A glutamate stands out at this site on the ApaG domain from Martelella, its negative charge set on a strand just past a pair of leucines. The binder is an antibody Fv, with VH and VL each numbered sequentially. All structures here are predictions, and every outcome is computed at the modelled interface, with nothing measured.

Target sequence: MLFCARTRDIEVKVEPLFQTDLSRPQDNCYVWSCSVEVINHGDRRICIVARHWHAADEFGLVRDFGDSATVIGQPVLDPGQHFQYRSAGPLKTPSGVMFGHCLMQMEDGELLEIALPGCSLDSPYAGHRMN

Starting design: VH: DVQLQESGPSLVKPSQTLSLTCSVTGDSDTNDLWSWIRKFPGNRLEYMGFVYSDGITIYNPSLKSRISITRDTSKNQYYLDLNSVTTEDTATYYCANHQSGYWGQGTLVTVSA VL: DIVLTQSPATLSVTPGNSVSLSCRASQSVDWLLHWYQQKSHESPRLLIKYAKNLASGIPSRFSGSGSGTDFTLSINSVETEDFGMYFCQQRKLPPYTFGGGTKLEIK

Computed backbone of the complex, before any changes:
């Protein structure tokens, strides 16, 4: 399942993968690994200044997702370049939603908030209507 | 430029559902967040929740059992439903675009018997 | 929820003087804080985004500073059109809460 969004010539792709071996459903622990790619399709250099990822569980409770595991190096992306990393985190319910944003700084100092695509996190324990 | 305008009833009776529409015109970025915010008498602002343009929603937990935010992308409209209202829900209701920081004009809704 | 405390609640100022408005967060919001102005019978207007960046069309007499938990909005040489309510909003963690506001009024 690949989720994509594009804002002002910046594309964000997210691929969540359920981690069956790390998850403990009997303990309400449902672990996801997310591959996130940011692609600069624009004509200006950008710098990734901050990343704020969140997950909402089935009860609507929102928590930071992978913030402690995220390496913030403030990568610089010239036109056509991309940056990819992985983050992981648990949910306390069999399903949830991942969302958030990256904050970018353009060469002229303009700050721009780039939203992640909203990602449905549906583990094998939540849904059984896959066709 | 993005323009937002709220519409709906100005008077709602207790226990009914408050239903409002946010109509959006002008240019917008893809995958925007569309928020509902209300201002109580006494100038307190409450963030109610948002919807992505793709339909995923996040609500303020204080309203979770009563709130629904939906969208119709073909009409570029976003909707707020608030169930089981009381006089404490009397407020000016705003829709807003998260990324641009533009707000609608606001619509006063009075909940009165 | 992240609580934002604005002080003072009311600030009386003579036009031409400078003022500073405070917003304090209950936990770090990094620099993810916006400032809004709301005049009577108008919708809120974005003044400052991300703690220190002027929004489009906002006069340079407005400035913002701070990070983490302590933020300041400054107005150099207040003009008569500046009177009204000022709110801070944190943008780090939903729900994206607001401060209680500071009323700027003529002395």

That glutamate is the target's E113, which initially meets VL Y50, VL R91 and VH Q99. CDR-H2 covers the target's F99, while CDR-L3 lies against its H54. Each mutant is made from the current lead and compared with it.

## VL Y50N/L93V

With VL Y50N/L93V, the model finds binding far less likely. In the starting design, Y50 of CDR-L2 rests against the target's L103 and L111 and hydrogen-bonds to E113, while L93 of CDR-L3 touches H54. Both substitutions shorten a contacting side chain, but the mutant cannot be placed reliably, and this pair alone cannot tell us which matters. Neither is kept.

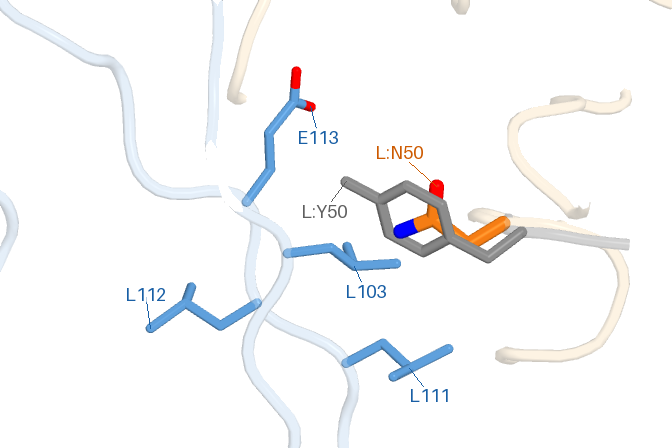
VL Y50N is shown with the old side chain in gray, the new one in orange, and target residues L103, L111, L112 and E113 in blue. Here and below, any dashes link polar atoms that lie close in one sampled model; some don't hold up in repeat predictions, and the text doesn't count them.

## VL Y50N

VL Y50N by itself is also far less likely to bind, by the model. Again no dependable pose emerges, so this substitution is enough to cause such a drop. Tyrosine offers a ring for the target's leucines and a hydroxyl for E113. Asparagine can form hydrogen bonds, but probably lacks the reach and nonpolar surface to do both jobs. Y50 stays.

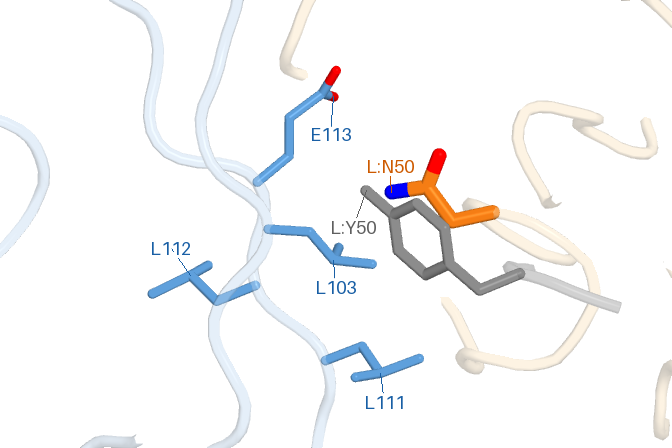
VL Y50N is shown near the target's L103, L111, L112 and E113.

## VL K92Q

The predicted chance of binding falls sharply with VL K92Q. In CDR-L3, K92 makes a backbone hydrogen bond to the target's H54, which glutamine could in principle preserve. Yet the mutant's placement is uncertain. Losing the positive charge may matter, though the contacts do not explain the drop. The starting design remains the current lead.

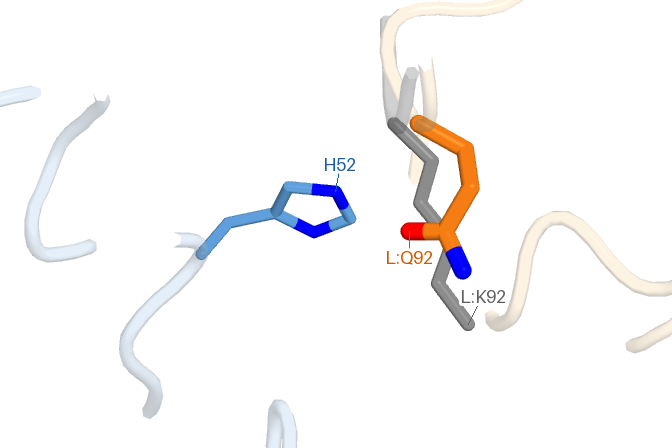
VL K92Q is shown beside the target's H52.

## VH T30E

VH T30E leaves the modelled likelihood of binding about the same. T30, in CDR-H1, hydrogen-bonds to the backbone of the target's R6, whereas glutamate simply lies against that residue. An acid beside an arginine might suggest a salt bridge, but none appears. One contact seems to replace another, and the substitution is not carried forward.

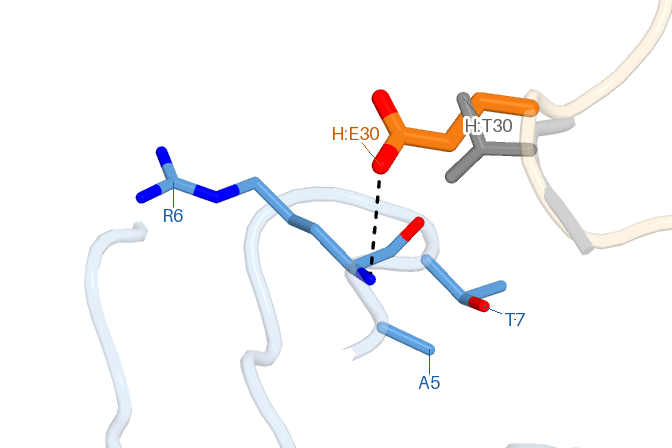
VH T30E is shown with the target's A5, R6 and T7.

## VH Y52M

By the model, VH Y52M is more likely to bind. The CDR-H2 tyrosine touches the target's F99 and G118 and hydrogen-bonds to the backbone of G100. Methionine gives up that bond but keeps both other contacts, and VH N31 gains a hydrogen bond to the backbone of R6. A flexible, nonpolar chain may settle here more easily than a rigid ring. This mutant becomes the current lead.

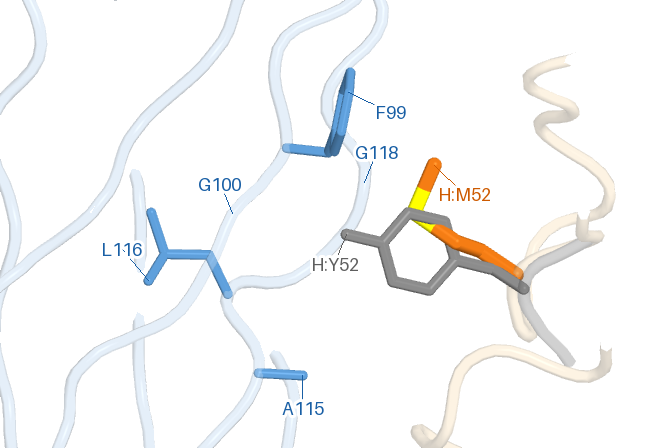
VH Y52M is shown among the target's F99, G100, A115, L116 and G118.

## VH F50W

Binding becomes far less likely in the model with VH F50W. F50 of CDR-H2 sits against the target's F99, pairing two aromatic side chains. Tryptophan is aromatic too, but its larger double ring may not fit. With no trustworthy pose to inspect, crowding is only an inference. F50 is retained.

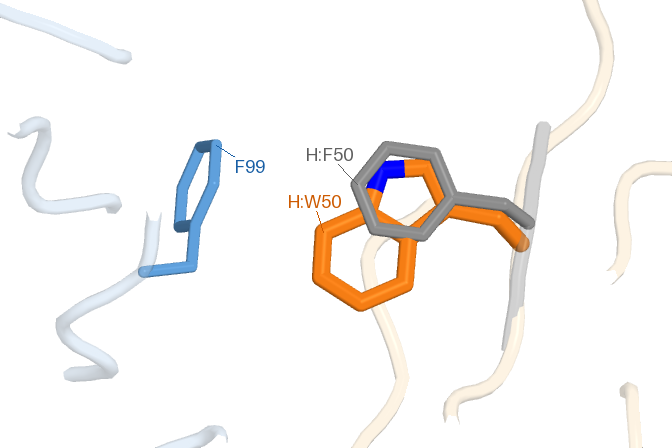
VH F50W is shown next to the target's F99.

## VH I56S

The model rates VH I56S less likely to bind. I56, also in CDR-H2, spans the target's V97 and G118, while serine reaches only V97. VH M52 picks up a contact with V97, but VH N31 loses its bond to the R6 backbone. A small polar residue probably covers this nonpolar patch less well, and isoleucine stays.

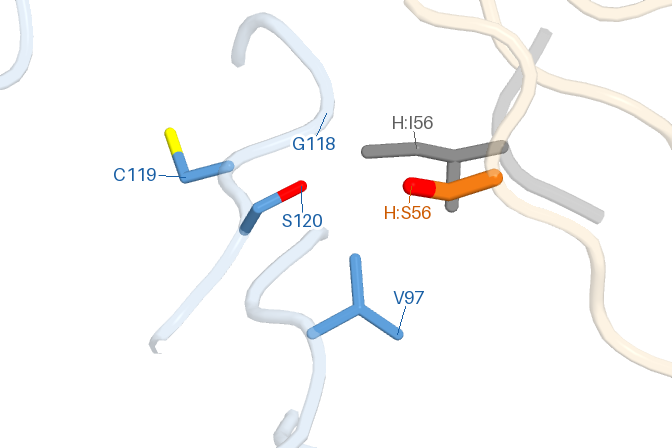
VH I56S is shown with the target's V97, G118, C119 and S120.

## VL W31I/N53Q

VL W31I/N53Q is far more likely to bind, according to the model. In CDR-L1, W31 lies against the target's A50 and L103, whereas isoleucine only grazes L103 and L111. In CDR-L2, N53 hardly reaches L111, but glutamine hydrogen-bonds to the backbones of G109 and L111 and contacts E110. VL K92 also gains a contact with the target's H52.

Glutamine's extra methylene plausibly brings its amide within reach of the strand, and removing a bulky tryptophan may let the loops settle. Because the substitutions arrive together, neither can take the credit. Both enter the current lead.

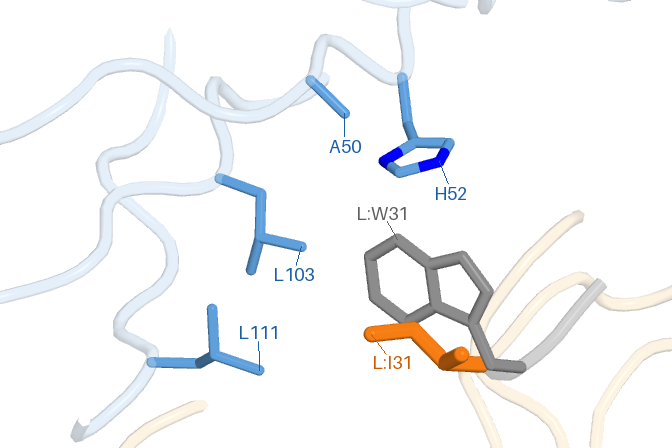
VL W31I is shown with the target's A50, H52, L103 and L111.

## VH M52F

Introducing VH M52F makes the design less likely to bind in the model. Phenylalanine keeps methionine's contacts with the target's F99 and G118 and adds P117. VH N31, I56 and I58 gain contacts too, although VL P94 loses touch with H54. More contacts need not mean a better fit. Both tyrosine and phenylalanine trail methionine, which suggests that flexibility suits this position, and M52 stays.

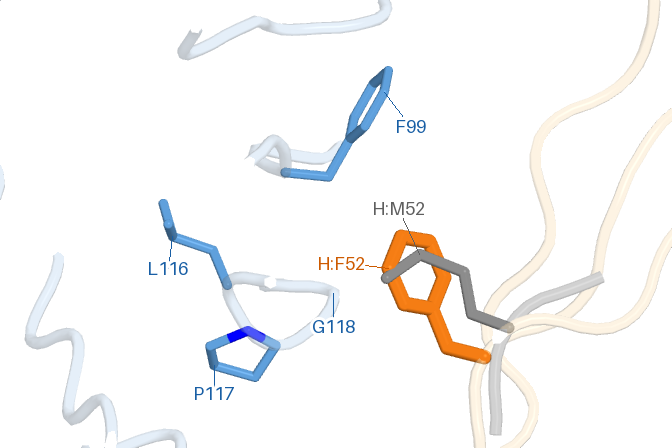
VH M52F is shown against the target's F99, L116, P117 and G118.

## VL K92R

The modelled likelihood of binding rises with VL K92R. Arginine preserves lysine's contact with the target's H52 and its backbone hydrogen bond to H54, and adds a salt bridge to D64. The charge is unchanged, so the gain probably comes from the longer reach and broader bonding group of arginine. R92 joins the current lead.

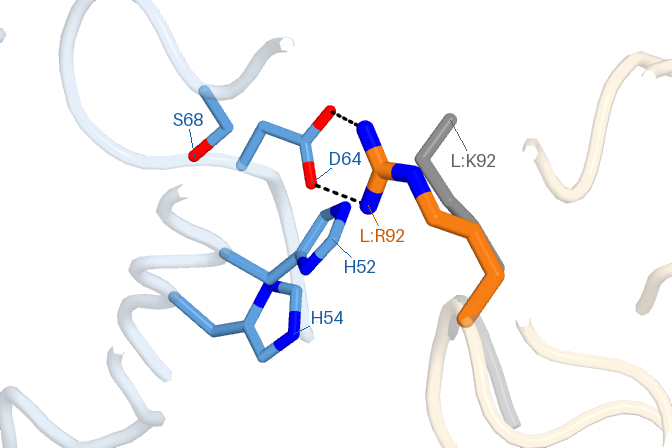
VL K92R is shown with the target's H52, H54, D64 and S68.

## VL Y50D/L93Q

For VL Y50D/L93Q, the model makes binding far less likely. Aspartate loses Y50's contacts with the target's L103 and L111 and its hydrogen bond to E113, instead placing a negative charge near that glutamate. Q93 only brushes H54 and D64, where leucine rested against H54 and R63. In CDR-H3, VH H98 and Q99 lose their hydrogen bonds to E113, and Q99 also leaves L112.

Charge repulsion is a plausible cause, though its effect cannot be separated from that of L93Q. Neither substitution is kept.

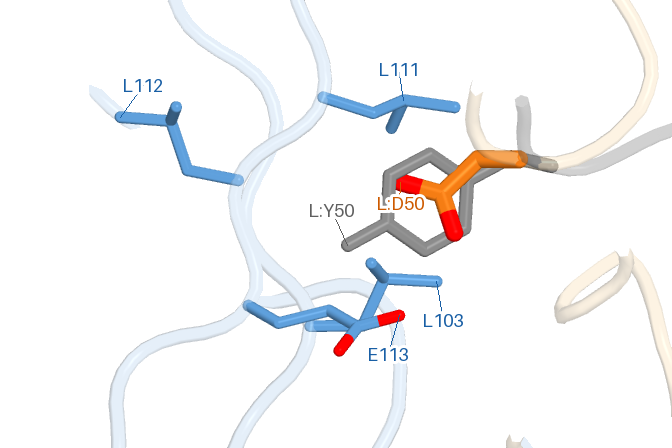
VL Y50D is shown near the target's L103, L111, L112 and E113.

## VL I31S

VL I31S is about as likely to bind as the current lead, by the model. I31 touches the target's L103, while serine makes no consistent contact. Elsewhere, VH N31 gains a hydrogen bond to the backbone of A115. Contact from VL position 31 therefore seems to count for little, and the current lead keeps isoleucine.

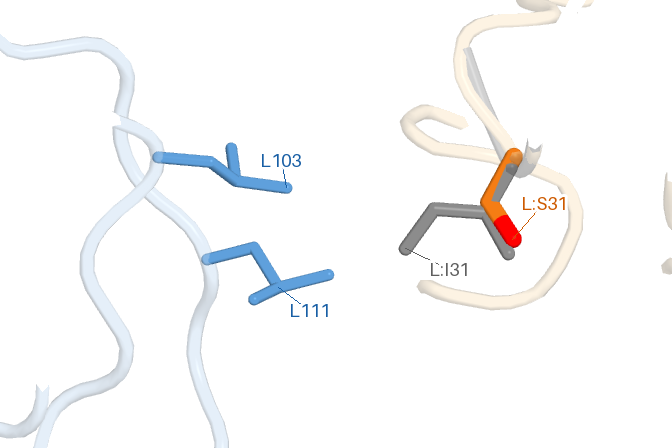
VL I31S is shown beside the target's L103 and L111.

## VL P94I

A large fall in the predicted likelihood of binding follows VL P94I. The CDR-L3 proline touches the target's V62 and F99, but isoleucine keeps only V62. Its neighbors suffer too, as VL R92 loses its backbone hydrogen bond to H54 and VL L93 loses contact with the same histidine. Proline restricts the backbone and probably holds the loop in shape, so it stays.

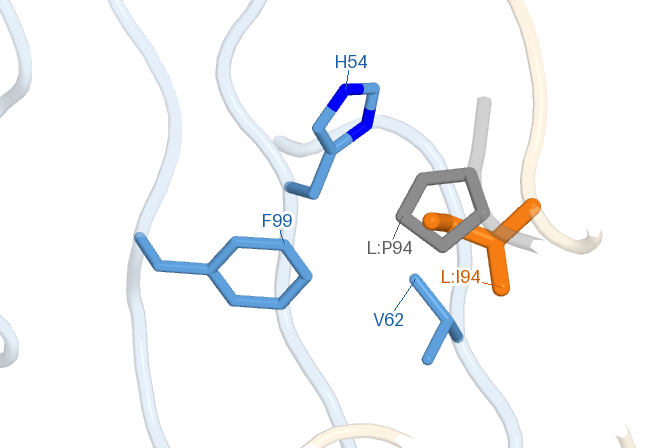
VL P94I is shown with the target's H54, V62 and F99.

## VL R92Y

The model judges VL R92Y less likely to bind. Tyrosine keeps the contact with the target's H52 and the backbone bond to H54, but loses the D64 salt bridge. VL P94 also leaves V62, while VH N31 gains a contact with A5. Both neutral residues tried here fare worse than the cation they replace, suggesting a preference for positive charge. R92 is retained.

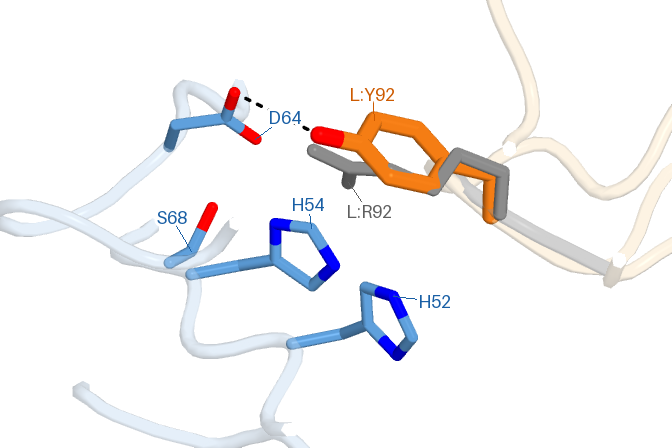
VL R92Y is shown with the target's H52, H54, D64 and S68.

## The resulting design

The best design carries VH Y52M and VL W31I/N53Q/K92R. By the model, it is far more likely to bind than the starting design, and its interface is confidently predicted.

Final design: VH: DVQLQESGPSLVKPSQTLSLTCSVTGDSDTNDLWSWIRKFPGNRLEYMGFVMSDGITIYNPSLKSRISITRDTSKNQYYLDLNSVTTEDTATYYCANHQSGYWGQGTLVTVSA VL: DIVLTQSPATLSVTPGNSVSLSCRASQSVDILLHWYQQKSHESPRLLIKYAKQLASGIPSRFSGSGSGTDFTLSINSVETEDFGMYFCQQRRLPPYTFGGGTKLEIK

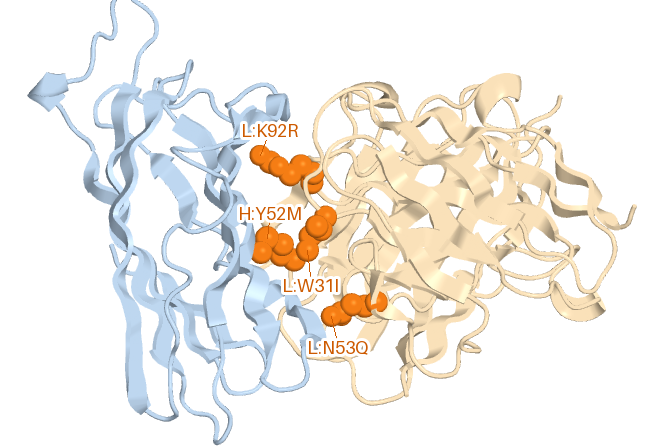
The whole final complex is shown with the target in pale blue, the binder in pale orange, and side chains that differ from the start as orange spheres.

## What the target wants

Around the target's E113, the predictions favor a tyrosine at VL 50 that covers L103 and L111 while bonding to the glutamate, supported by hydrogen bonds from VH H98 and Q99. Nearby, they favor glutamine at VL 53, which reaches the G109 and L111 backbones, although it was tested only alongside VL W31I. Across the target's V97, F99 and G118, they favor nonpolar side chains of the right size: phenylalanine at VH 50, flexible methionine at VH 52 and isoleucine at VH 56. Along its H52, H54, V62 and D64, they favor arginine at VL 92 and proline at VL 94.

VH 30 and VL 31 appear more tolerant. The predictions argue against short polar or acidic residues at VL 50, a neutral residue at VL 92, extra bulk at VH 50, a ring at VH 52, a small polar residue at VH 56, and loss of the CDR-L3 proline.